Substitutions in a minibinder against CheW

The target was the chemotaxis protein CheW from a Myxococcales bacterium.

Target sequence: MSELPVPDDSVSGNRLMTFEVGGNVYGLPISEILEVVEQSGFSCVPTLPRELGGVMNWHGEALPVVAPHLLLGGSPVVARESGTPQQFLVVTDGLDVVAQLGLPIDFVSGLVDGEPGRARGEDVVVERRTVDDRVVSVINPQRLVARAAKIIEGAVA

Starting binder, 86 residues: SKELRKLRKKLFKDPKEFAEKNKDDEAKTRKFIEKKQQEFVKEVFKAAGGHGSHEVNQFIFVALVLLDFLMNRRFRLERRKRAAAQ

The two are predicted to dock like this:
């Protein structure tokens, strides 16, 4: 009786796309980023706080945009006005391949091999790694979108 | 304006309450939402004096998109809960 169960196959290789917001470096699994787009901003509403964000157009779909500091922390970054180029990540929530959110970013900085860290607690950032002398904060996409939904719900209540 | 904010609050409140009471009938809730969206558009134009200014149009547009986002997310989460319970 020497046979043991075969270990579960580990599928490695979900790479992280890294990007910067306000001088901080973040990573999202590349499988949850549908597109990196550049647009001249997004639509704001006078009766909503400007730092909430607004709505962006993506291939004829309207996606919510939430200010990165509300989702990730750090100092507020003033959303660029219409006519000023802005980079966005179009992200899923990790549950299916459906665009959920436009995330404003400063720029894409690279790709990193390796698995995302294990999610603990309730934080959107689930891991920090050192890559080339920079700290990369790894984001859980499901928690990112869930926090965006809570922020939007609170703003419209 | 205070009137527009009140209309927006109702737009988000009524579908949320209806969805809570009708968790097992997504199609019924979607029909209710469509009706409430149409009412919202009419009421906002009335409150704005019947004119479709850029600000009024953006207010309507953003409100409708945000409601769609929140309700579609609610429906997806409810469907996943039911699938896991079976």
């Amino acid at each position: 009786m020497s046979e043991l169960p075969v270990p579960d196959d580990s599928v490695s290789g979900n790479r992280l796309m890294t990007f910067e917001v306000g001088g901080n470096v973040y990573g999202l699994p590349i499988s949850e980023i549908l597109e990196v787009v550049e647009q001249s901003g997004f639509s704001c509403v006078p009766t909503l706080p400007r730092e909430l964000g607004g709505v962006m157009n993506w291939h004829g779909e309207a996606l919510p945009v939430v200010a990165p500091h509300l989702l990730l922390g750090g100092s507020p970054v003033v959303a660029r006005e219409s006519g000023t180029p802005q980079q966005f990540l179009v992200v899923t929530d990790g549950l299916d391949v459906v665009a959920q959110l436009g995330l404003p970013i400063d720029f894409v900085s690279g790709l990193v091999d390796g698995e995302p860290g294990r999610a603990r607690g309730e934080d959107v950032v689930v891991e920090r790694r050192t890559v080339d002398d920079r700290v990369v904060s790894v984001i859980n996409p499901q928690r990112l979108v869930a926090r965006a939904a809570k922020i939007i719900e609170g703003a419209v209540a | 304006s205070k009137e527009l904010r009140k209309l927006r609050k109702k737009l988000f409140k009524d579908p949320k309450e209806f969805a809570e009471k009708n968790k097992d009938d997504e199609a019924k809730t979607r029909k209710f939402i469509e009706k409430k969206q149409q009412e919202f558009v009419k009421e906002v134009f009335k409150a704005a004096g019947g004119h479709g200014s850029h600000e009024v149009n953006q207010f309507i547009f953003v409100a409708l998109v945000l409601l769609d986002f929140l309700m579609n997310r609610r429906f997806r989460l409810e469907r996943r809960k039911r699938a896991a319970a079976q």

All structures and outcomes here come from computational prediction, and real binding may differ.

Round 1. When Arg8Gln, Val65Leu and Arg73Ile were introduced into the starting design, predicted binding was greatly weakened. Binder Arg8 had hydrogen-bonded to target Thr47 and touched Leu48, Val65 had rested on target Val55 and Ala62, and Arg73 had formed a salt bridge with target Asp93. The variant could not be placed reliably, and no single substitution could be blamed.

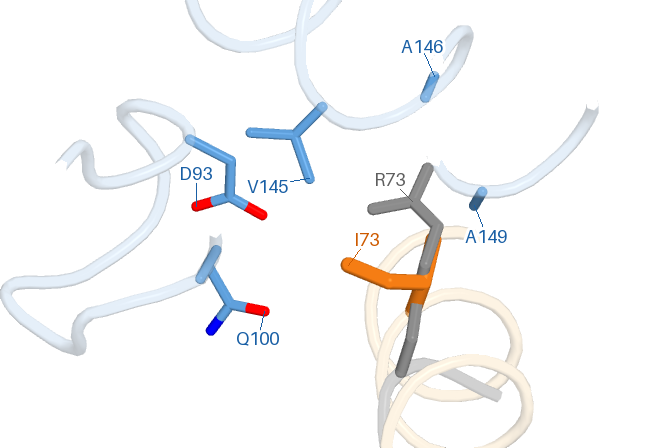
Arg73Ile near target Asp93 and Ala146, with the old side chain gray, the new one orange and target residues blue. These views use one predicted model apiece and draw its polar contacts as dashes; the text goes by what most predictions agree on, which may be fewer bonds.

Round 2. Binding-wise, the Phe69Met variant was predicted to be severely impaired. The binder's ring had lain against target Pro64, Ala149 and Ile152, and without it no dependable complex emerged. This nonpolar patch probably needs a broad, rigid side chain, which flexible methionine cannot supply.

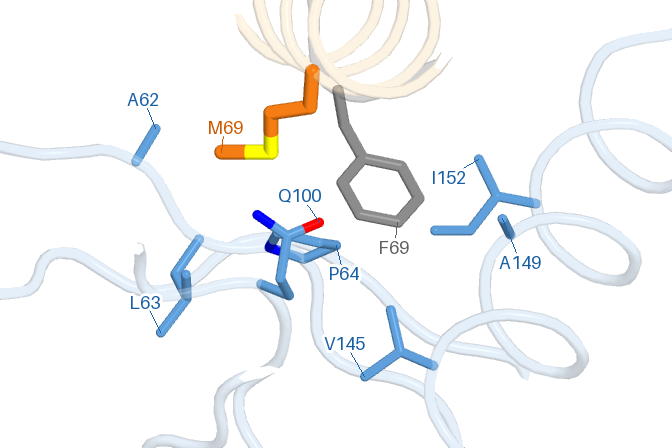
Phe69Met beside target Pro64, Ala149 and Ile152.

Round 3. With Phe61His, the modelled complex seemed more tightly bound, and the variant became the incumbent. Phenylalanine had leaned on target Val55, whereas histidine only grazed Val55 and Ala62, and binder Lys16 lost its salt bridge to target Glu153. These contacts did not explain the gain, though a polar ring may suit the interface edge.

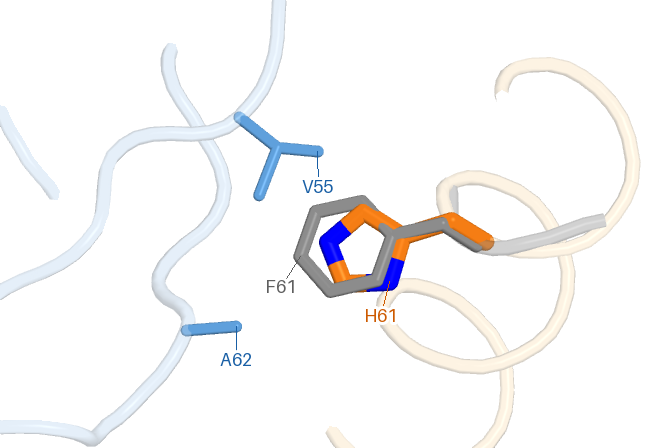
Phe61His beside target Val55 and Ala62.

Round 4. Against the target, Arg8Gln, Leu66Ile and Arg73Ser made for a far worse predicted binder, with no trustworthy pose. Binder Arg8 had hydrogen-bonded to the backbone of target Thr47, Leu66 had touched target Ile152, and Arg73 had paired with target Asp93. As in round 1, both arginines were removed alongside a change in nonpolar shape, so the causes were inseparable.

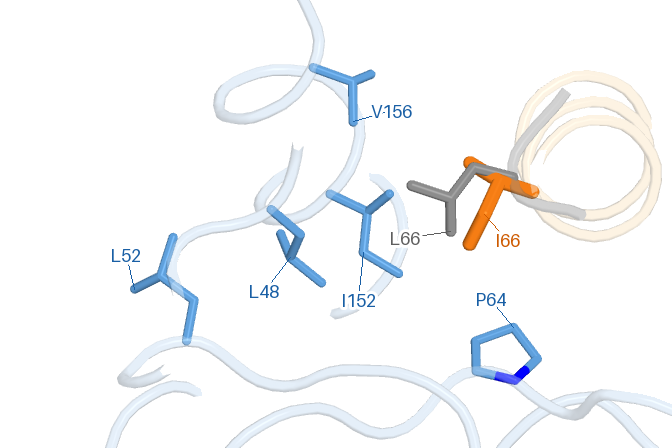
Leu66Ile among target Leu48, Leu52, Pro64 and Ile152.

Round 5. Variant Val65Leu showed a loss in predicted affinity. Valine had touched target Val55 and Ala62, but leucine kept only Ala62. Target Val145 also traded its contact with binder Phe69 for one with Arg73, and the Lys16 salt bridge returned. The longer side chain probably fitted poorly and nudged the binder's third helix.

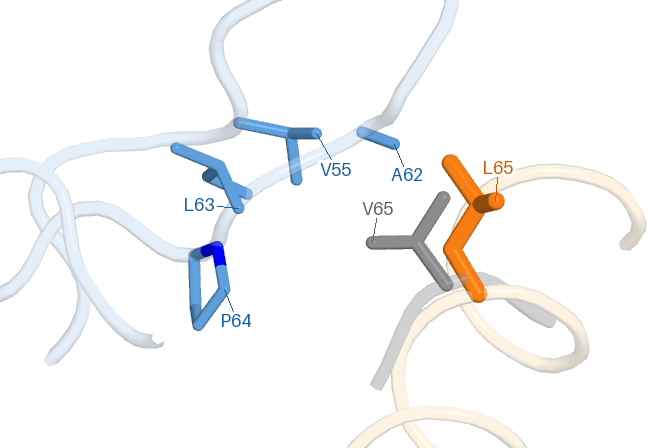
Val65Leu beside target Val55 and Ala62.

Round 6. The computed effect of Arg5Ile, Leu66Phe and Arg73His on binding was favorable, and all three entered the incumbent. On the binder's first helix, Ile5 met target Thr47, where arginine had made no lasting contact. Phe66 extended leucine's contact with target Ile152 to Val45, Gly54 and Pro64. His73 gave up the salt bridge to target Asp93 and settled against Ala146 and Ala149. Binder Phe69 also reached target Ala148, binder Gln58 met target Pro46, and Lys16 again paired with target Glu153. Broader nonpolar packing plausibly outweighed the lost charge pair, though no substitution was tested alone.

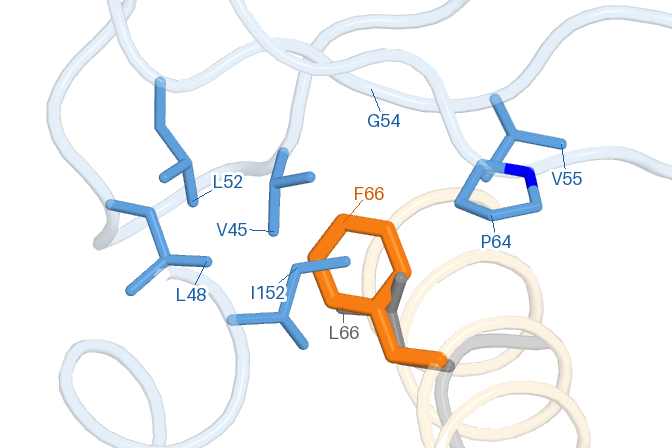
Leu66Phe among target Val45, Gly54, Pro64 and Ile152.

Round 7. When Val65Thr was introduced, predicted binding was essentially unchanged, and the incumbent stayed. Threonine kept the contacts with target Val55 and Ala62, although binder Phe66 slipped off target Val45. Since threonine shares valine's size and branching, shape seemed to matter more here than a purely nonpolar surface.

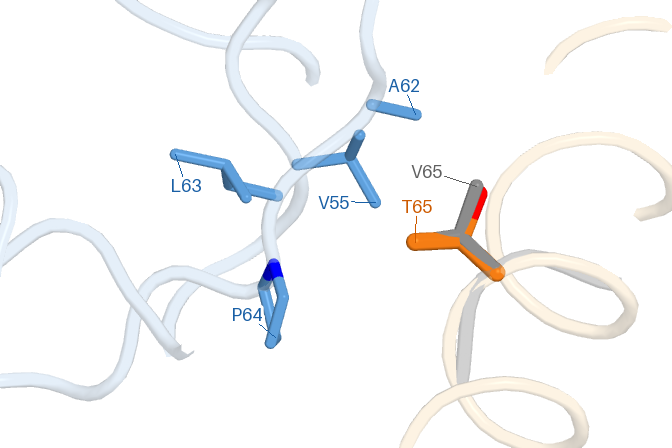
Val65Thr beside target Val55 and Ala62.

Round 8. The His73Asn variant was predicted to be badly impaired in binding. Histidine had sat against target Ala146 and Ala149, while asparagine merely brushed Val145 and Ala149. A small, polar amide probably covers these alanines less well than a flat ring.

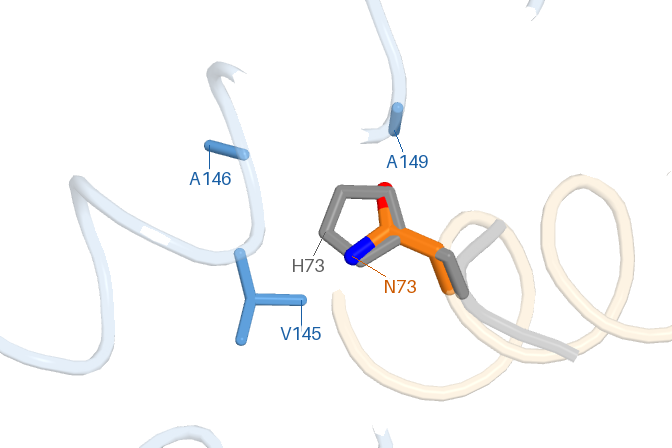
His73Asn beside target Val145, Ala146 and Ala149.

Round 9. With Asp24Asn, the modelled complex seemed just as tightly bound, and the substitution was not kept. This binder loop position made no steady contact with the target in either form, so its charge apparently mattered little.

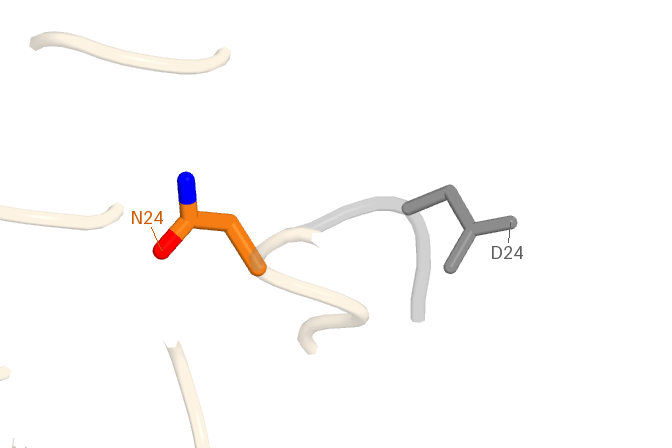
Asp24Asn, with the old binder overlaid on the new pose and no target residue near enough to draw.

Round 10. Ile5Val, Phe59Met and His73Lys made for a much worse predicted binder. Val5 still touched target Thr47, Met59 contacted target Pro46 instead of Thr47, and Lys73 still reached target Ala146 and Ala149. Binder Arg8 gained a hydrogen bond to the Thr47 backbone, while Gln58 left Pro46. Replacing two rings with flexible chains may have loosened the fit, but these modest contact changes did not explain so large a drop.

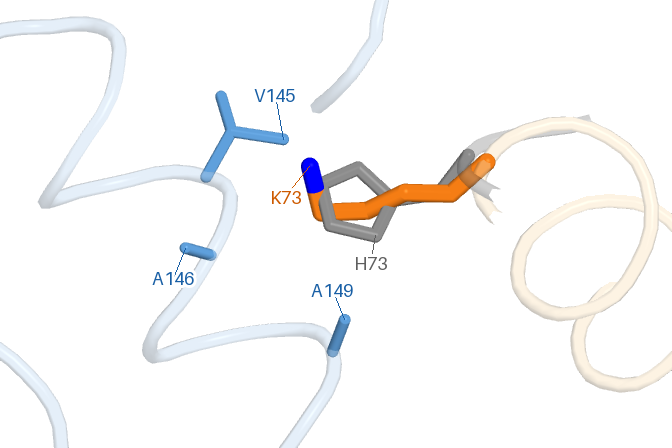
His73Lys beside target Val145, Ala146 and Ala149.

Round 11. Variant Leu70Asp showed a large loss in predicted affinity. Leucine had packed against target Ala149, Ile152 and Glu153, and the variant found no reliable pose. Aspartate would put a negative charge against nonpolar surface and near a glutamate, probably adding repulsion to the lost packing.

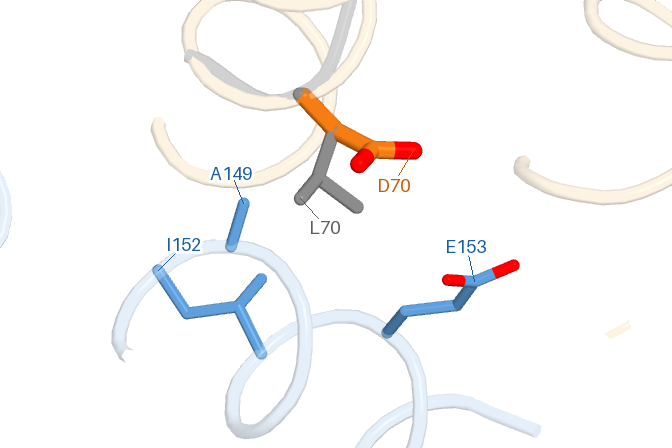
Leu70Asp beside target Ala149, Ile152 and Glu153.

Round 12. The computed effect of Phe12Asn, His61Asn and Arg76Asn on binding was about nil, and none was retained. Asn12 kept the contact with target Val156, which binder Arg8 now also touched, and Asn61 skimmed target Val55 much as histidine had. Asn76 only glanced off target Asp93, Asp96 and Gln100, forfeiting arginine's salt bridges to both aspartates. Binder Gln58 also lost its hydrogen bond to target Ser43. Unless the changes offset one another, those polar contacts contributed little.

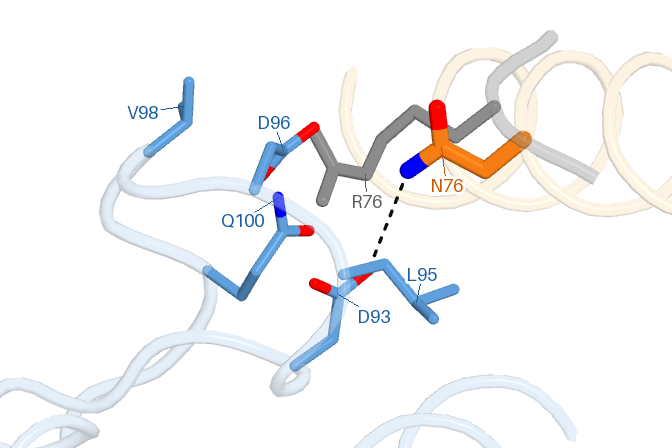
Arg76Asn near target Asp93, Asp96 and Gln100.

Round 13. Introducing Arg80Val left predicted binding about the same, and the incumbent stood. Arginine had rested on target Leu95, whereas the shorter valine made no lasting contact. That interaction, near the binder's C-terminus, looked dispensable.

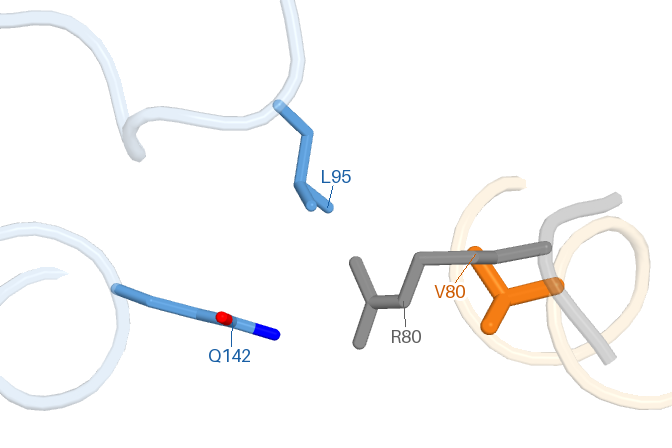
Arg80Val near target Leu95 and Gln142.

Round 14. Binding-wise, the variant with Asp24Asn, Gly52Pro and Val56Thr was predicted to be improved, and it became the incumbent. None of these binder positions steadily touched the target before or after, and binder Gln58 lost its hydrogen bond to target Ser43, so contacts did not explain the gain. Asp24Asn had been neutral alone, which pointed toward the other two or the combination. Proline might stiffen the loop leading into the third helix.

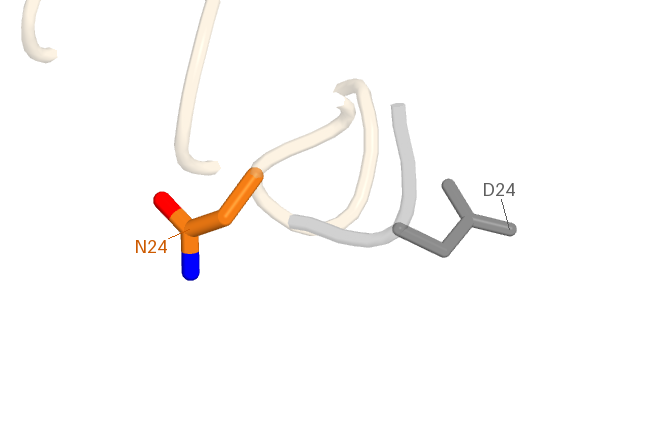
Asp24Asn, with the earlier binder superimposed on the new pose and no target residue close enough to show.

Round 15. With Leu77Val, the modelled complex seemed as tightly bound as before, so leucine stayed. Neither side chain at this third-helix position engaged the target consistently, which probably explained the indifference.

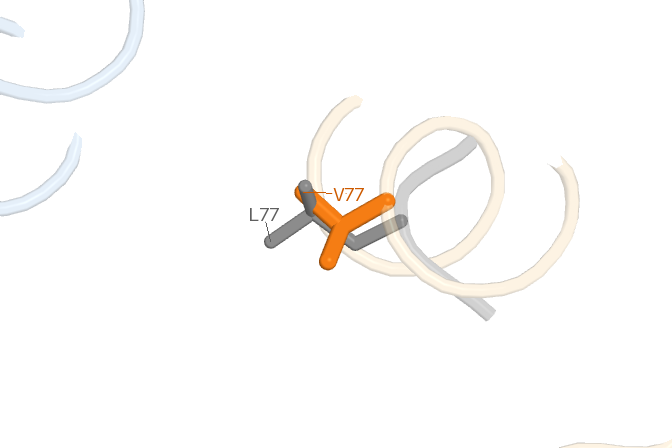
Leu77Val, with no target residue near enough to draw.

Round 16. Lys46Ala, Phe59Met and Leu77Val made for an essentially unchanged predicted binder and were not adopted. Binder positions 46 and 77 had no steady target contact before or after. Phe59 had been lying on target Pro46, while methionine only grazed Thr47. The ring therefore seemed replaceable, hinting that the drop in round 10 owed more to the other substitutions.

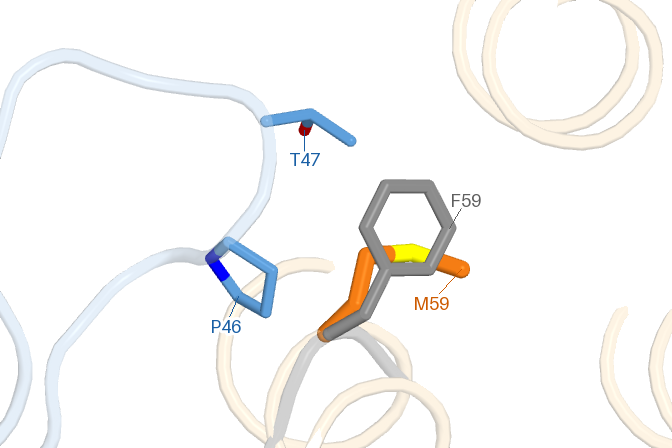
Phe59Met beside target Pro46 and Thr47.

Round 17. The variant with Phe59Met, Val65Thr and Arg76Gly showed a loss in predicted affinity. Met59 again left target Pro46 and brushed Thr47, while Thr65 kept target Val55 and Ala62 and added Leu63. Gly76 lost the salt bridges to target Asp93 and Asp96 and scarcely reached Leu95. Binder Arg79 paired with Asp96 instead, and Phe69 touched target Gln100. Met59, Thr65 and the loss of those bridges had each appeared in neutral variants, so glycine may have destabilized the helix, or small costs may have accumulated.

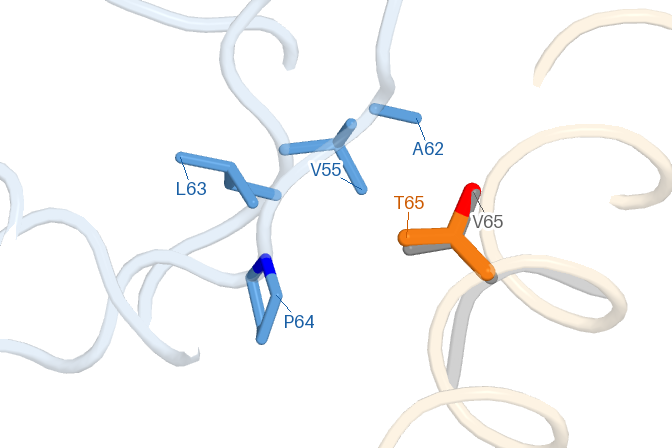
Val65Thr beside target Val55, Ala62 and Leu63.

The best design overall came from round 14 and carried Arg5Ile, Asp24Asn, Gly52Pro, Val56Thr, Phe61His, Leu66Phe and Arg73His. It was predicted to bind far better than the start, with a confidently modelled interface.

Final sequence: SKELIKLRKKLFKDPKEFAEKNKNDEAKTRKFIEKKQQEFVKEVFKAAGGHPSHETNQFIHVALVFLDFLMNHRFRLERRKRAAAQ

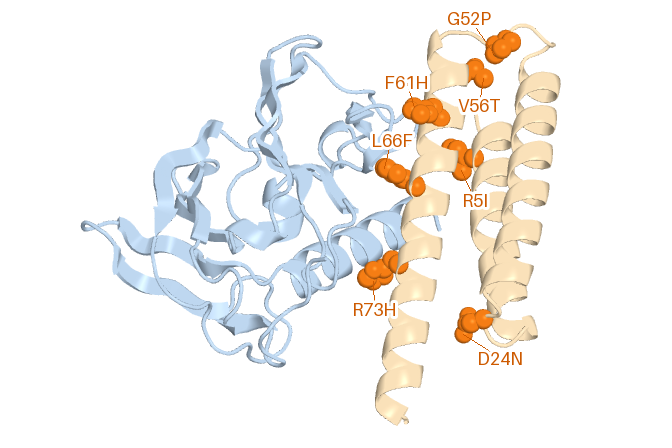
The final complex, with the target pale blue, the binder pale orange and side chains differing from the start as orange spheres.

Against CheW, the predictions favor close, mostly nonpolar packing by the binder's third helix. That means an aromatic ring at position 69 against target Pro64, Ala149 and Ile152, leucine at 70 against target Ala149, Ile152 and Glu153, and histidine at 73 over target Ala146 and Ala149. Position 65 suits a small branched side chain facing target Val55 and Ala62, beside binder Val62. Phe66, covering target Gly54, Pro64 and Ile152, and Ile5, on target Thr47, are also favored, though only as part of a joint gain.

The edges appear more forgiving. Position 61 favors histidine over phenylalanine, positions 12, 59 and 80 tolerated replacement, and the salt bridges to target Asp93 and Asp96 seem optional. The predictions argue against methionine at 69, aspartate at 70, leucine at 65 and asparagine at 73, and less certainly against lysine at 73, glycine at 76 or removing Arg8.